Side-chain swaps in an antibody Fv against holo-[acyl-carrier-protein] synthase

The target is holo-[acyl-carrier-protein] synthase: MIKGIGTDIVEIERIKKAIESNPNFINRFFTEKEIEYFKLRKFNANTISGNFAAKEAVSKALGSGFRGFGLMDIEVLRDELGKPIVNLSDKLYKMFNLDNYNIFISISHSNTDAIAYAIIEVI

The starting Fv has a heavy chain (HC) and a light chain (LC), each numbered sequentially: VH: QVQLQQSGPRLVRPSQTLSLTCAISGDSVTNNNAQWSWIRQSPSRGLEWLGRTYYNKKWLNYYAVSVKSRITVNPDTSRNQFTLQLNSVTPEDTALYYCARIGLVDKTAGYFDYWGQGTLVTVSS VL: QSALTQPASVSGSPGQSITISCTGTSSFVGGYYFVSWYQQHPDKAPKVLLYDDNKRPSGVSSRFSGSKSGNTASLTISGLQAEDQADYHCSSELDFFDYVFGGGTKLTVL

Predicted starting complex, target first:
Amino acid sequence: MIKGIGTDIVEIERIKKAIESNPNFINRFFTEKEIEYFKLRKFNANTISGNFAAKEAVSKALGSGFRGFGLMDIEVLRDELGKPIVNLSDKLYKMFNLDNYNIFISISHSNTDAIAYAIIEVI
Amino acid sequence: QVQLQQSGPRLVRPSQTLSLTCAISGDSVTNNNAQWSWIRQSPSRGLEWLGRTYYNKKWLNYYAVSVKSRITVNPDTSRNQFTLQLNSVTPEDTALYYCARIGLVDKTAGYFDYWGQGTLVTVSS
Amino acid sequence: QSALTQPASVSGSPGQSITISCTGTSSFVGGYYFVSWYQQHPDKAPKVLLYDDNKRPSGVSSRFSGSKSGNTASLTISGLQAEDQADYHCSSELDFFDYVFGGGTKLTVL
């Protein structure tokens, strides 16, 4: 049973400008594992924007947006095939009773925008 | 110890340019972990951030939408200071002006950790 | 009208605790934007009390604490003292680039 759906679109130039305007932007909003992944991708703005959009999409799929938790509580990584995978902090599992849920993510981008789509499924 | 010392005229005529200077001691205007900001305070609007300048491989500026068309914030590395220029002032620009440092330590959002003493600028005929 | 709303005034007696609220839209306070708090005595520049919602710079008393719930950030002053009588301002980022301040709260210590 689908419990929630979220989508987000973000301008890649907005993310580039945010990184430029505040050197702590990446360290404030991305986990160490995400930053390690970004380093492998040479901090490609498409990749960073995709992860940002994915965090927003998950927050919308949970039904609240970012209320009582932040971007660091949602970690977006890639498996061996490059498929996006989501790890949530323990805080979110407790807050939303997620023990019986699956969360699926898809990320796409053009030259100018990144979009992410999140589905939360009850097991 | 970081200190910010302000200087500049306290009376400016309408349509002229308001100019203020903030001299920095105990830090450098090129410090990678700091940004340099102007803020004003009036009874009707309270505290109002105006803009900032900082060095990150090049000089960058960000200005509040309300004043973006009229404002310039300039660094002066040789004197270790930064300036505010606000063009085409009106009586609505009468306020107590502060310079302030935005501190950027560890994984923090920026916050205004050091402030100048304040300069009351009156815009009137 | 500021994007961050604070009560115009609050009061308390010495030794009590008081709380000052700072409420914004969901895109400011309740999301991923961080709140900082400033104390301003008459005729003085503001002084930072808290940053990143609840962190204290060196030299700020542990009587000052911060929290955030939903779209509201809160500054709590415990063990209220006469010298706490001042104006208090909250601040946050607007879309990663700009800073915005609340309207300010006058604290009176009775």

All structures and effects on binding here are computational predictions, not measurements.

Design 1 combines HC R52L, HC N56E, LC Y32N and LC F34L. Initially, HC R52 hydrogen-bonds to the target S21 backbone and HC N56 grazes target E20. LC Y32 rests against target F29, F52 and L71 and hydrogen-bonds to E56, while LC F34 meets target R28 and F29. After these swaps, the binder is predicted to hold the target far more loosely than the starting design does. No reliable pose emerges, so the loss cannot be traced to one contact.

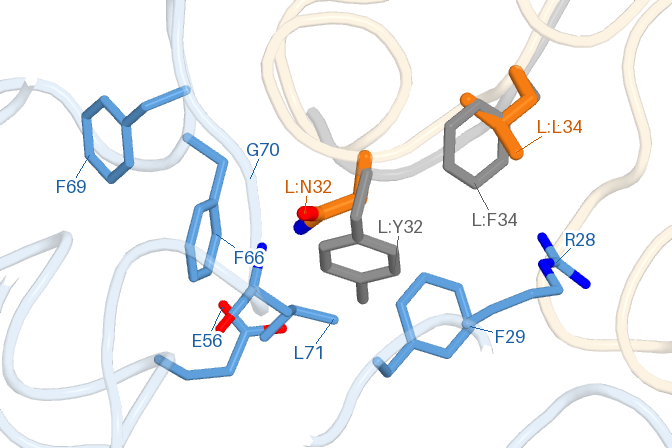
LC Y32N and F34L, overlaid on the earlier pose near target R28, F29, E56 and L71, with old side chains gray, new ones orange and target residues blue. Only one of the repeated predictions is pictured each time, with dashes for its possible hydrogen bonds; the text counts only contacts that most of the models share.

Design 2 makes HC K107N and T108E, where the lysine lies against target N27 and the threonine backbone bonds to target N24. Predicted affinity declines sharply from the start. The binder cannot be placed with confidence; a larger, acidic side chain may fit poorly where its loop approaches the target.

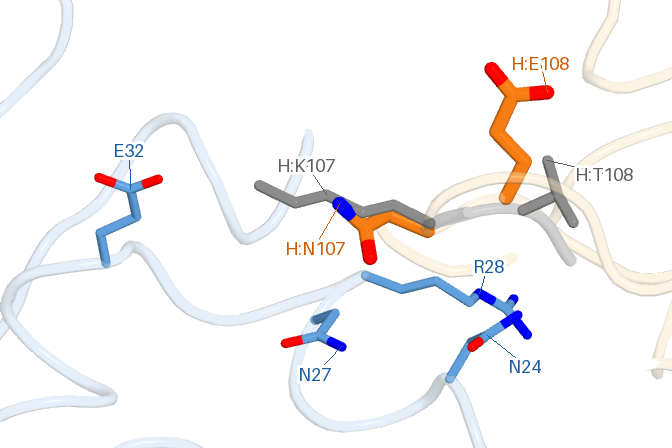
HC K107N and T108E near target N24, N27, R28 and E32.

Design 3 introduces HC L60E, L104S, D106S and T108D. The leucines touch target E20 and P23, respectively, and the other two residues bond through their backbones to target N24. Given these swaps, the variant is expected to fall far short of the start in binding. Its pose is unresolved, but removing two hydrophobic contacts and placing an acid near target E20 are plausible costs.

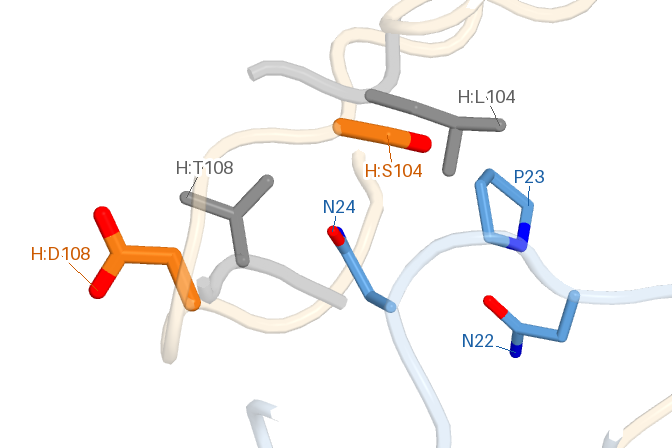
HC L104S and T108D near target N22, P23 and N24.

Design 4 pairs HC L60N, at the contact with target E20, with LC Y32V, which replaces the ring among target F29, F52, E56 and L71. The modelled binder holds on more loosely than the starting design. HC N60 makes no lasting contact, and LC V32 only brushes target F29 and L71, suggesting that valine is too short for this site.

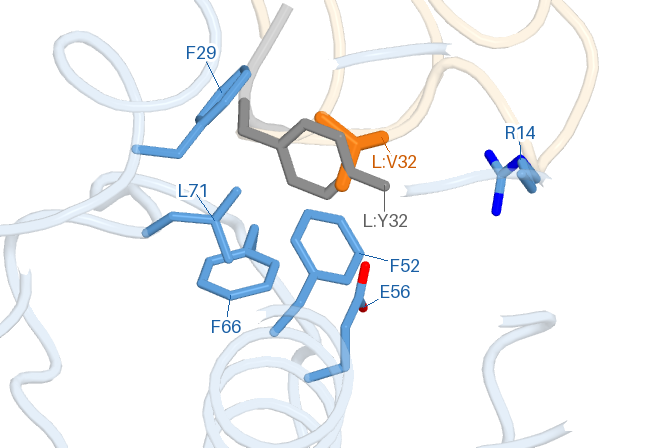
LC Y32V near target F29, F52, E56 and L71.

Design 5 makes HC Y54N and T108G. The tyrosine bonds to the target E20 backbone and leans on S21, while the threonine backbone bonds to target N24. Predicted affinity improves over the start, and both swaps carry forward. HC N54 bonds to the target S21 backbone, and HC G108 lightly touches target R28. HC N56 and Y62 gain bonds to the backbones of target E20 and K17, although HC R52 loses its bond to the target S21 backbone and HC Y62 its bond to target E20. The smaller residues may let the loops settle differently, but neither swap is tested alone.

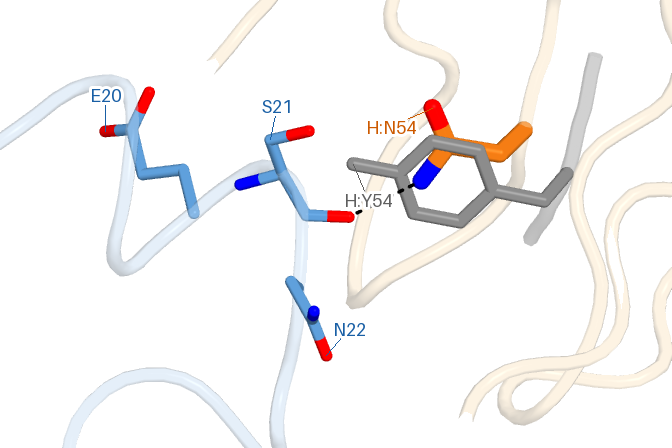
HC Y54N near target E20, S21 and N22.

Design 6 introduces LC G31R and Y32R. The glycine shares a backbone hydrogen bond with target F66, and the tyrosine contacts target F29, E56, F66 and L71. The variant is expected to bind less well than design 5, the best design so far. LC R31 lies against target F66, while LC R32 forms a salt bridge with target E56 and contacts R28 and F52. These gains apparently do not repay the lost backbone bond and aromatic packing.

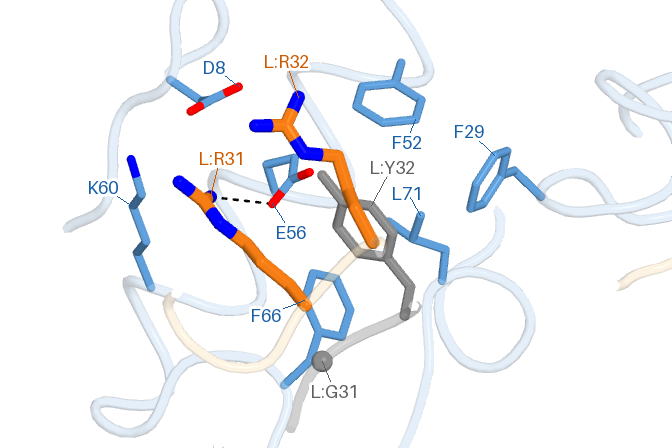
LC G31R and Y32R near target F29, F52, E56 and F66.

Design 7 combines HC V105L with LC S27D, Y32S and F96L. The HC V105 backbone bonds to target N24, LC S27 has no stable contact, and LC Y32 occupies the site around target E56. LC F96 nestles among target A18, F25, F29 and F52. The predicted hold is far looser than that of design 5. HC L105 keeps the backbone bond and LC D27 stays unengaged, but LC S32 retains only target L71, and LC L96 only target F25. Losing both rings probably leaves the hydrophobic surface poorly covered.

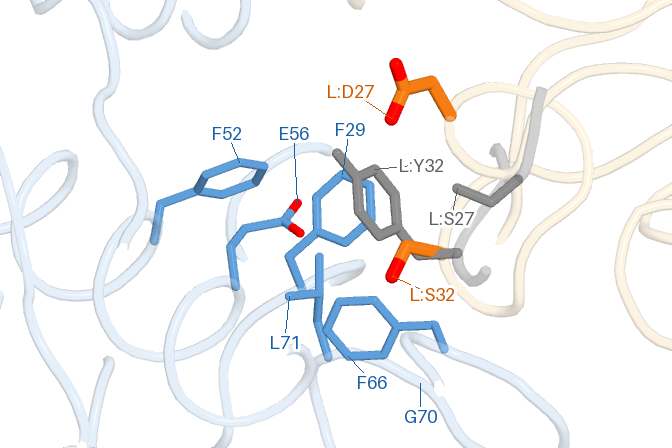
LC Y32S and S27D with target F29, F52, E56 and L71.

Design 8 makes HC K58R, HC L60K, LC E93W and LC F96M. HC K58 forms a salt bridge with target E20, which HC L60 also touches; LC E93 pairs with target R28, and LC F96 sits in the hydrophobic patch. Computed affinity drops steeply from design 5. There is no dependable pose, though loss of the light-chain acid and ring is a reasonable explanation.

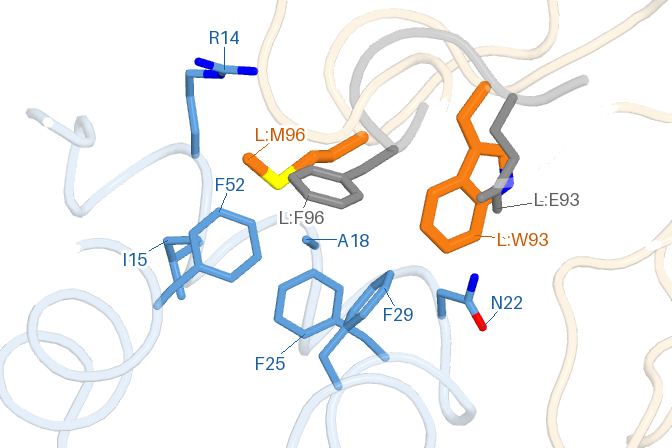
LC F96M and E93W near target A18, F25, F29 and F52.

Design 9 introduces HC K58E, HC L104I, LC F34Y and LC F97Y. HC K58 pairs with target E20, and HC L104 touches target N22 and P23. LC F34 meets target R28, and LC F97 spans target R14, K17 and A18. Binding is expected to fall short of design 5. HC I104 shifts to target N22 and N24, LC Y34 keeps its contact, and LC Y97 retains only target K17. HC E58 disengages, possibly repelled by target E20.

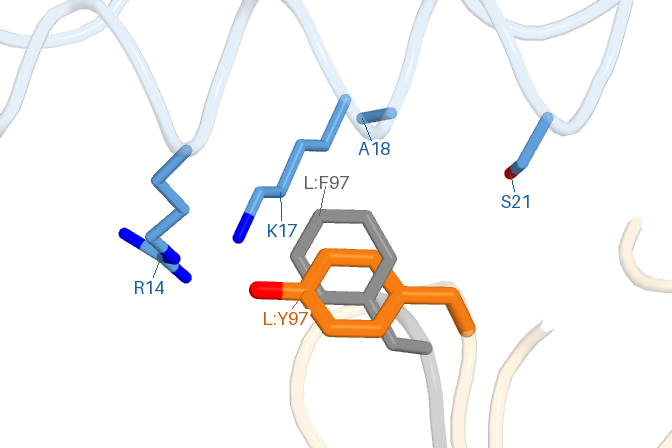
LC F97Y near target R14, K17, A18 and S21.

Design 10 combines HC V105Y with LC G30Y, Y32E and F34R. The original residues respectively bond to target N24, graze F66, fill the site around E56 and touch R28. After the swaps, the modelled hold is much looser than in design 5. LC Y30 reaches target R14, F52, E56 and L71, but LC E32 touches only target F29, and HC Y105 and LC R34 lose contact. Placing like charges near target E56 and R28 may outweigh the new ring's contribution.

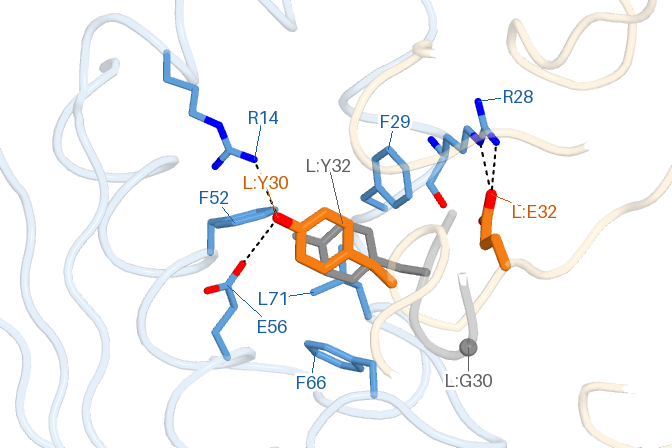
LC Y32E and G30Y near target R14, F29, F52 and E56.

Design 11 makes HC N33Q, HC L60F, LC Y32R and LC F97L. HC N33 skims target P23 and N24, and HC L60 touches target E20. LC Y32 sits around target E56, and LC F97 spans target R14, K17 and A18. Predicted affinity improves over design 5, and all four swaps are kept. HC Q33 bonds to target N24, HC F60 covers target E20 and S21, and LC L97 preserves the old contacts. LC R32 lies on target F52 and forms a salt bridge with E56. Together these appear to offset losses that include the HC K58 salt bridge. LC Y32R also occurs in design 6, so its value may depend on the accompanying swaps.

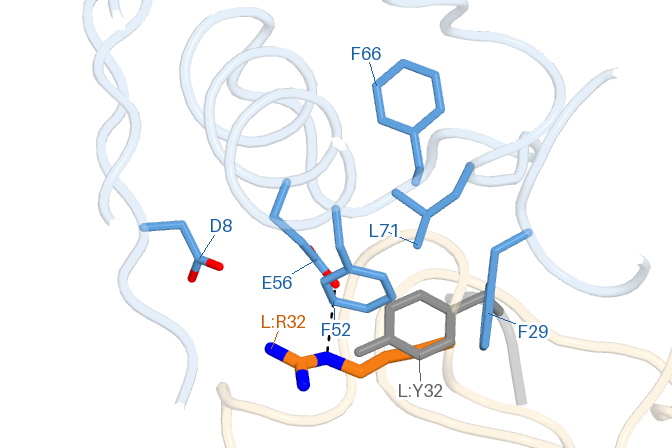
LC Y32R near target F29, F52, E56 and L71.

Design 12 introduces HC N32F, HC N54L, LC R32K and LC L97W. HC N32 grazes target P23, HC N54 bonds to the target S21 backbone, LC R32 engages target F52 and E56, and LC L97 spans target R14, K17 and A18. Expected binding falls far below that of design 11. HC F32 rests on target P23 and LC W97 keeps the same partners. HC L54 touches target S21 without the bond, and LC K32 keeps the salt bridge but trades target F52 for F66; either change could contribute to the decline.

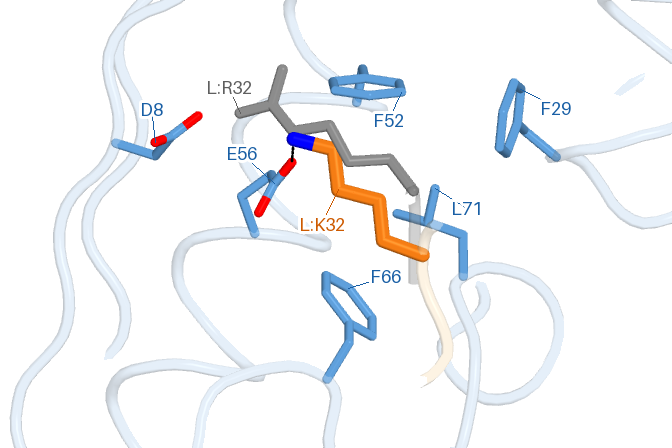
LC R32K near target F52, E56 and F66.

Design 13 makes HC N54D, HC G108N, LC G30A and LC D95T. HC N54 bonds to the target S21 backbone, the glycines lightly touch target R28 and E56, respectively, and LC D95 contacts target R14. The binder is predicted to hold on far more loosely than design 11. No trustworthy pose explains this, although replacing glycines may crowd or restrict the loops.

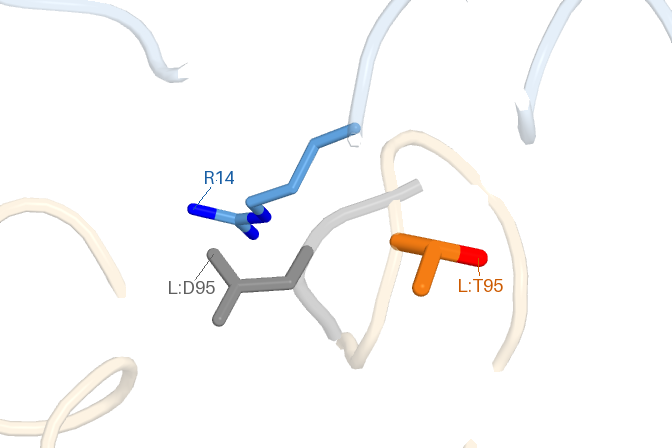
LC D95T near target R14.

Design 14 combines HC V105T with LC G31R, Y33A and E93D. The HC V105 backbone bonds to target N24, LC G31 brushes target F29 and L71, LC Y33 has no persistent contact, and LC E93 pairs with target R28. Computed affinity rises above design 11, and all four swaps carry forward. HC T105 and LC D93 preserve the earlier interactions, and LC A33 grazes target R28. LC R31 forms a salt bridge with target E56, bonds to S59 and lies against L71. These contacts, which it lacks in design 6, may explain the different result.

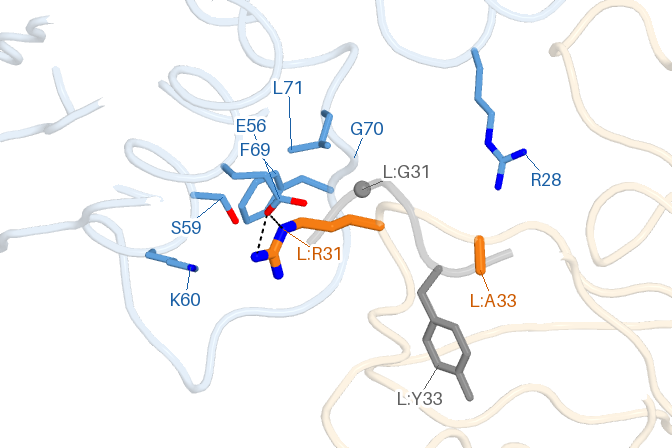
LC G31R and Y33A near target R28, E56, S59 and L71.

Design 15 introduces HC N56M, HC F60Y, LC D93L and LC F96V. HC N56 bonds to the target E20 backbone and touches P23, while HC F60 covers target E20 and S21. LC D93 pairs with target R28, and LC F96 sits among target I15, F25, F29 and F52. The variant is expected to bind far less well than design 14. HC Y60 adds a bond to target E20, but HC M56 loses its hydrogen bond and LC L93 its salt bridge. LC V96 still reaches the hydrophobic patch but probably fills it less fully.

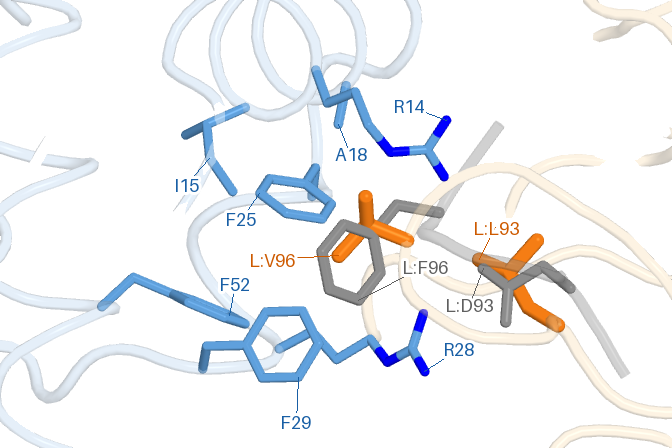
LC F96V and D93L near target F25, R28, F29 and F52.

Design 16 makes HC F60L, HC L104I, LC D95E and LC L97V. HC F60 covers target E20 and S21, HC L104 touches target N22, and both light-chain residues contact target R14. The predicted hold is looser than in design 14. The heavy-chain positions keep their partners, but LC E95 loses the backbone bond to target R14, and LC V97 reaches only target K17 and A18. Reduced contact with target R14 is a possible cause.

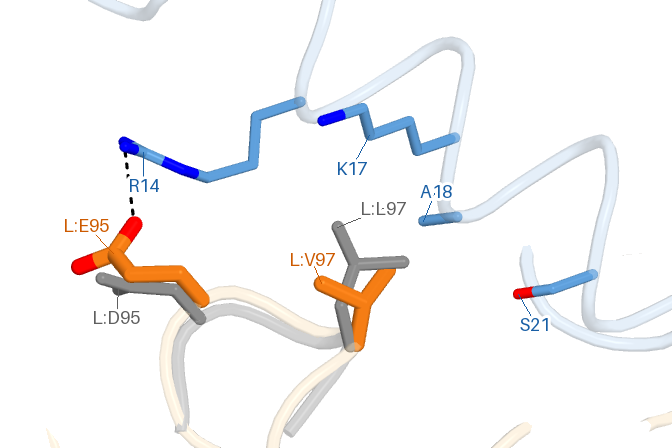
LC L97V and D95E near target R14, K17 and A18.

Design 17 combines HC Q33Y, F60R and T105W with LC F96T. HC Q33 and T105 bond to target N24, HC F60 covers target E20 and S21, and LC F96 fills the hydrophobic patch. Predicted affinity declines sharply from design 14. The pose is uncertain, but a small polar threonine seems a poor substitute for a ring among the target's phenylalanines.

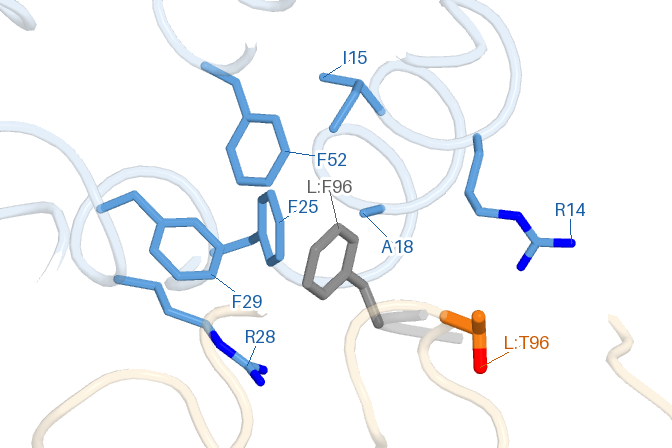
LC F96T, overlaid on the earlier pose near target I15, F25, F29 and F52.

Design 14 is the best overall and is predicted to bind far better than the start: VH: QVQLQQSGPRLVRPSQTLSLTCAISGDSVTNNQAQWSWIRQSPSRGLEWLGRTNYNKKWFNYYAVSVKSRITVNPDTSRNQFTLQLNSVTPEDTALYYCARIGLTDKGAGYFDYWGQGTLVTVSS VL: QSALTQPASVSGSPGQSITISCTGTSSFVGRRAFVSWYQQHPDKAPKVLLYDDNKRPSGVSSRFSGSKSGNTASLTISGLQAEDQADYHCSSDLDFLDYVFGGGTKLTVL

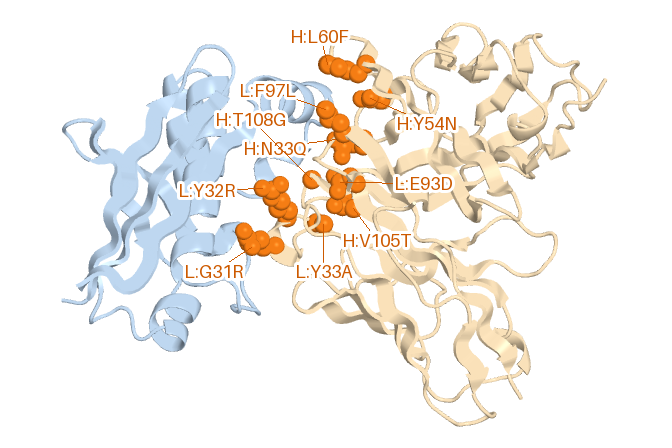
The final complex, with the target pale blue, the binder pale orange and side chains that differ from the start as orange spheres.

The predictions favor a hydrophobic anchor bordered by complementary charges, although no swap is tested alone. On the light chain, this means phenylalanine at LC 96 against target I15, F25, F29 and F52, arginines at LC 31 and 32 reaching target E56, and an acid at LC 93 for target R28. LC D95 and L97 cover target R14.

On the heavy chain, they favor amides at HC 33, 54 and 56, which bond to target N24 and the S21 and E20 backbones. Phenylalanine at HC 60 and leucine at HC 104 supply packing, and glycine suits HC 108. They disfavor designs that replace LC F96, remove the LC 93 acid, put a short or acidic residue at LC 32, or place an acid or amide at HC 108.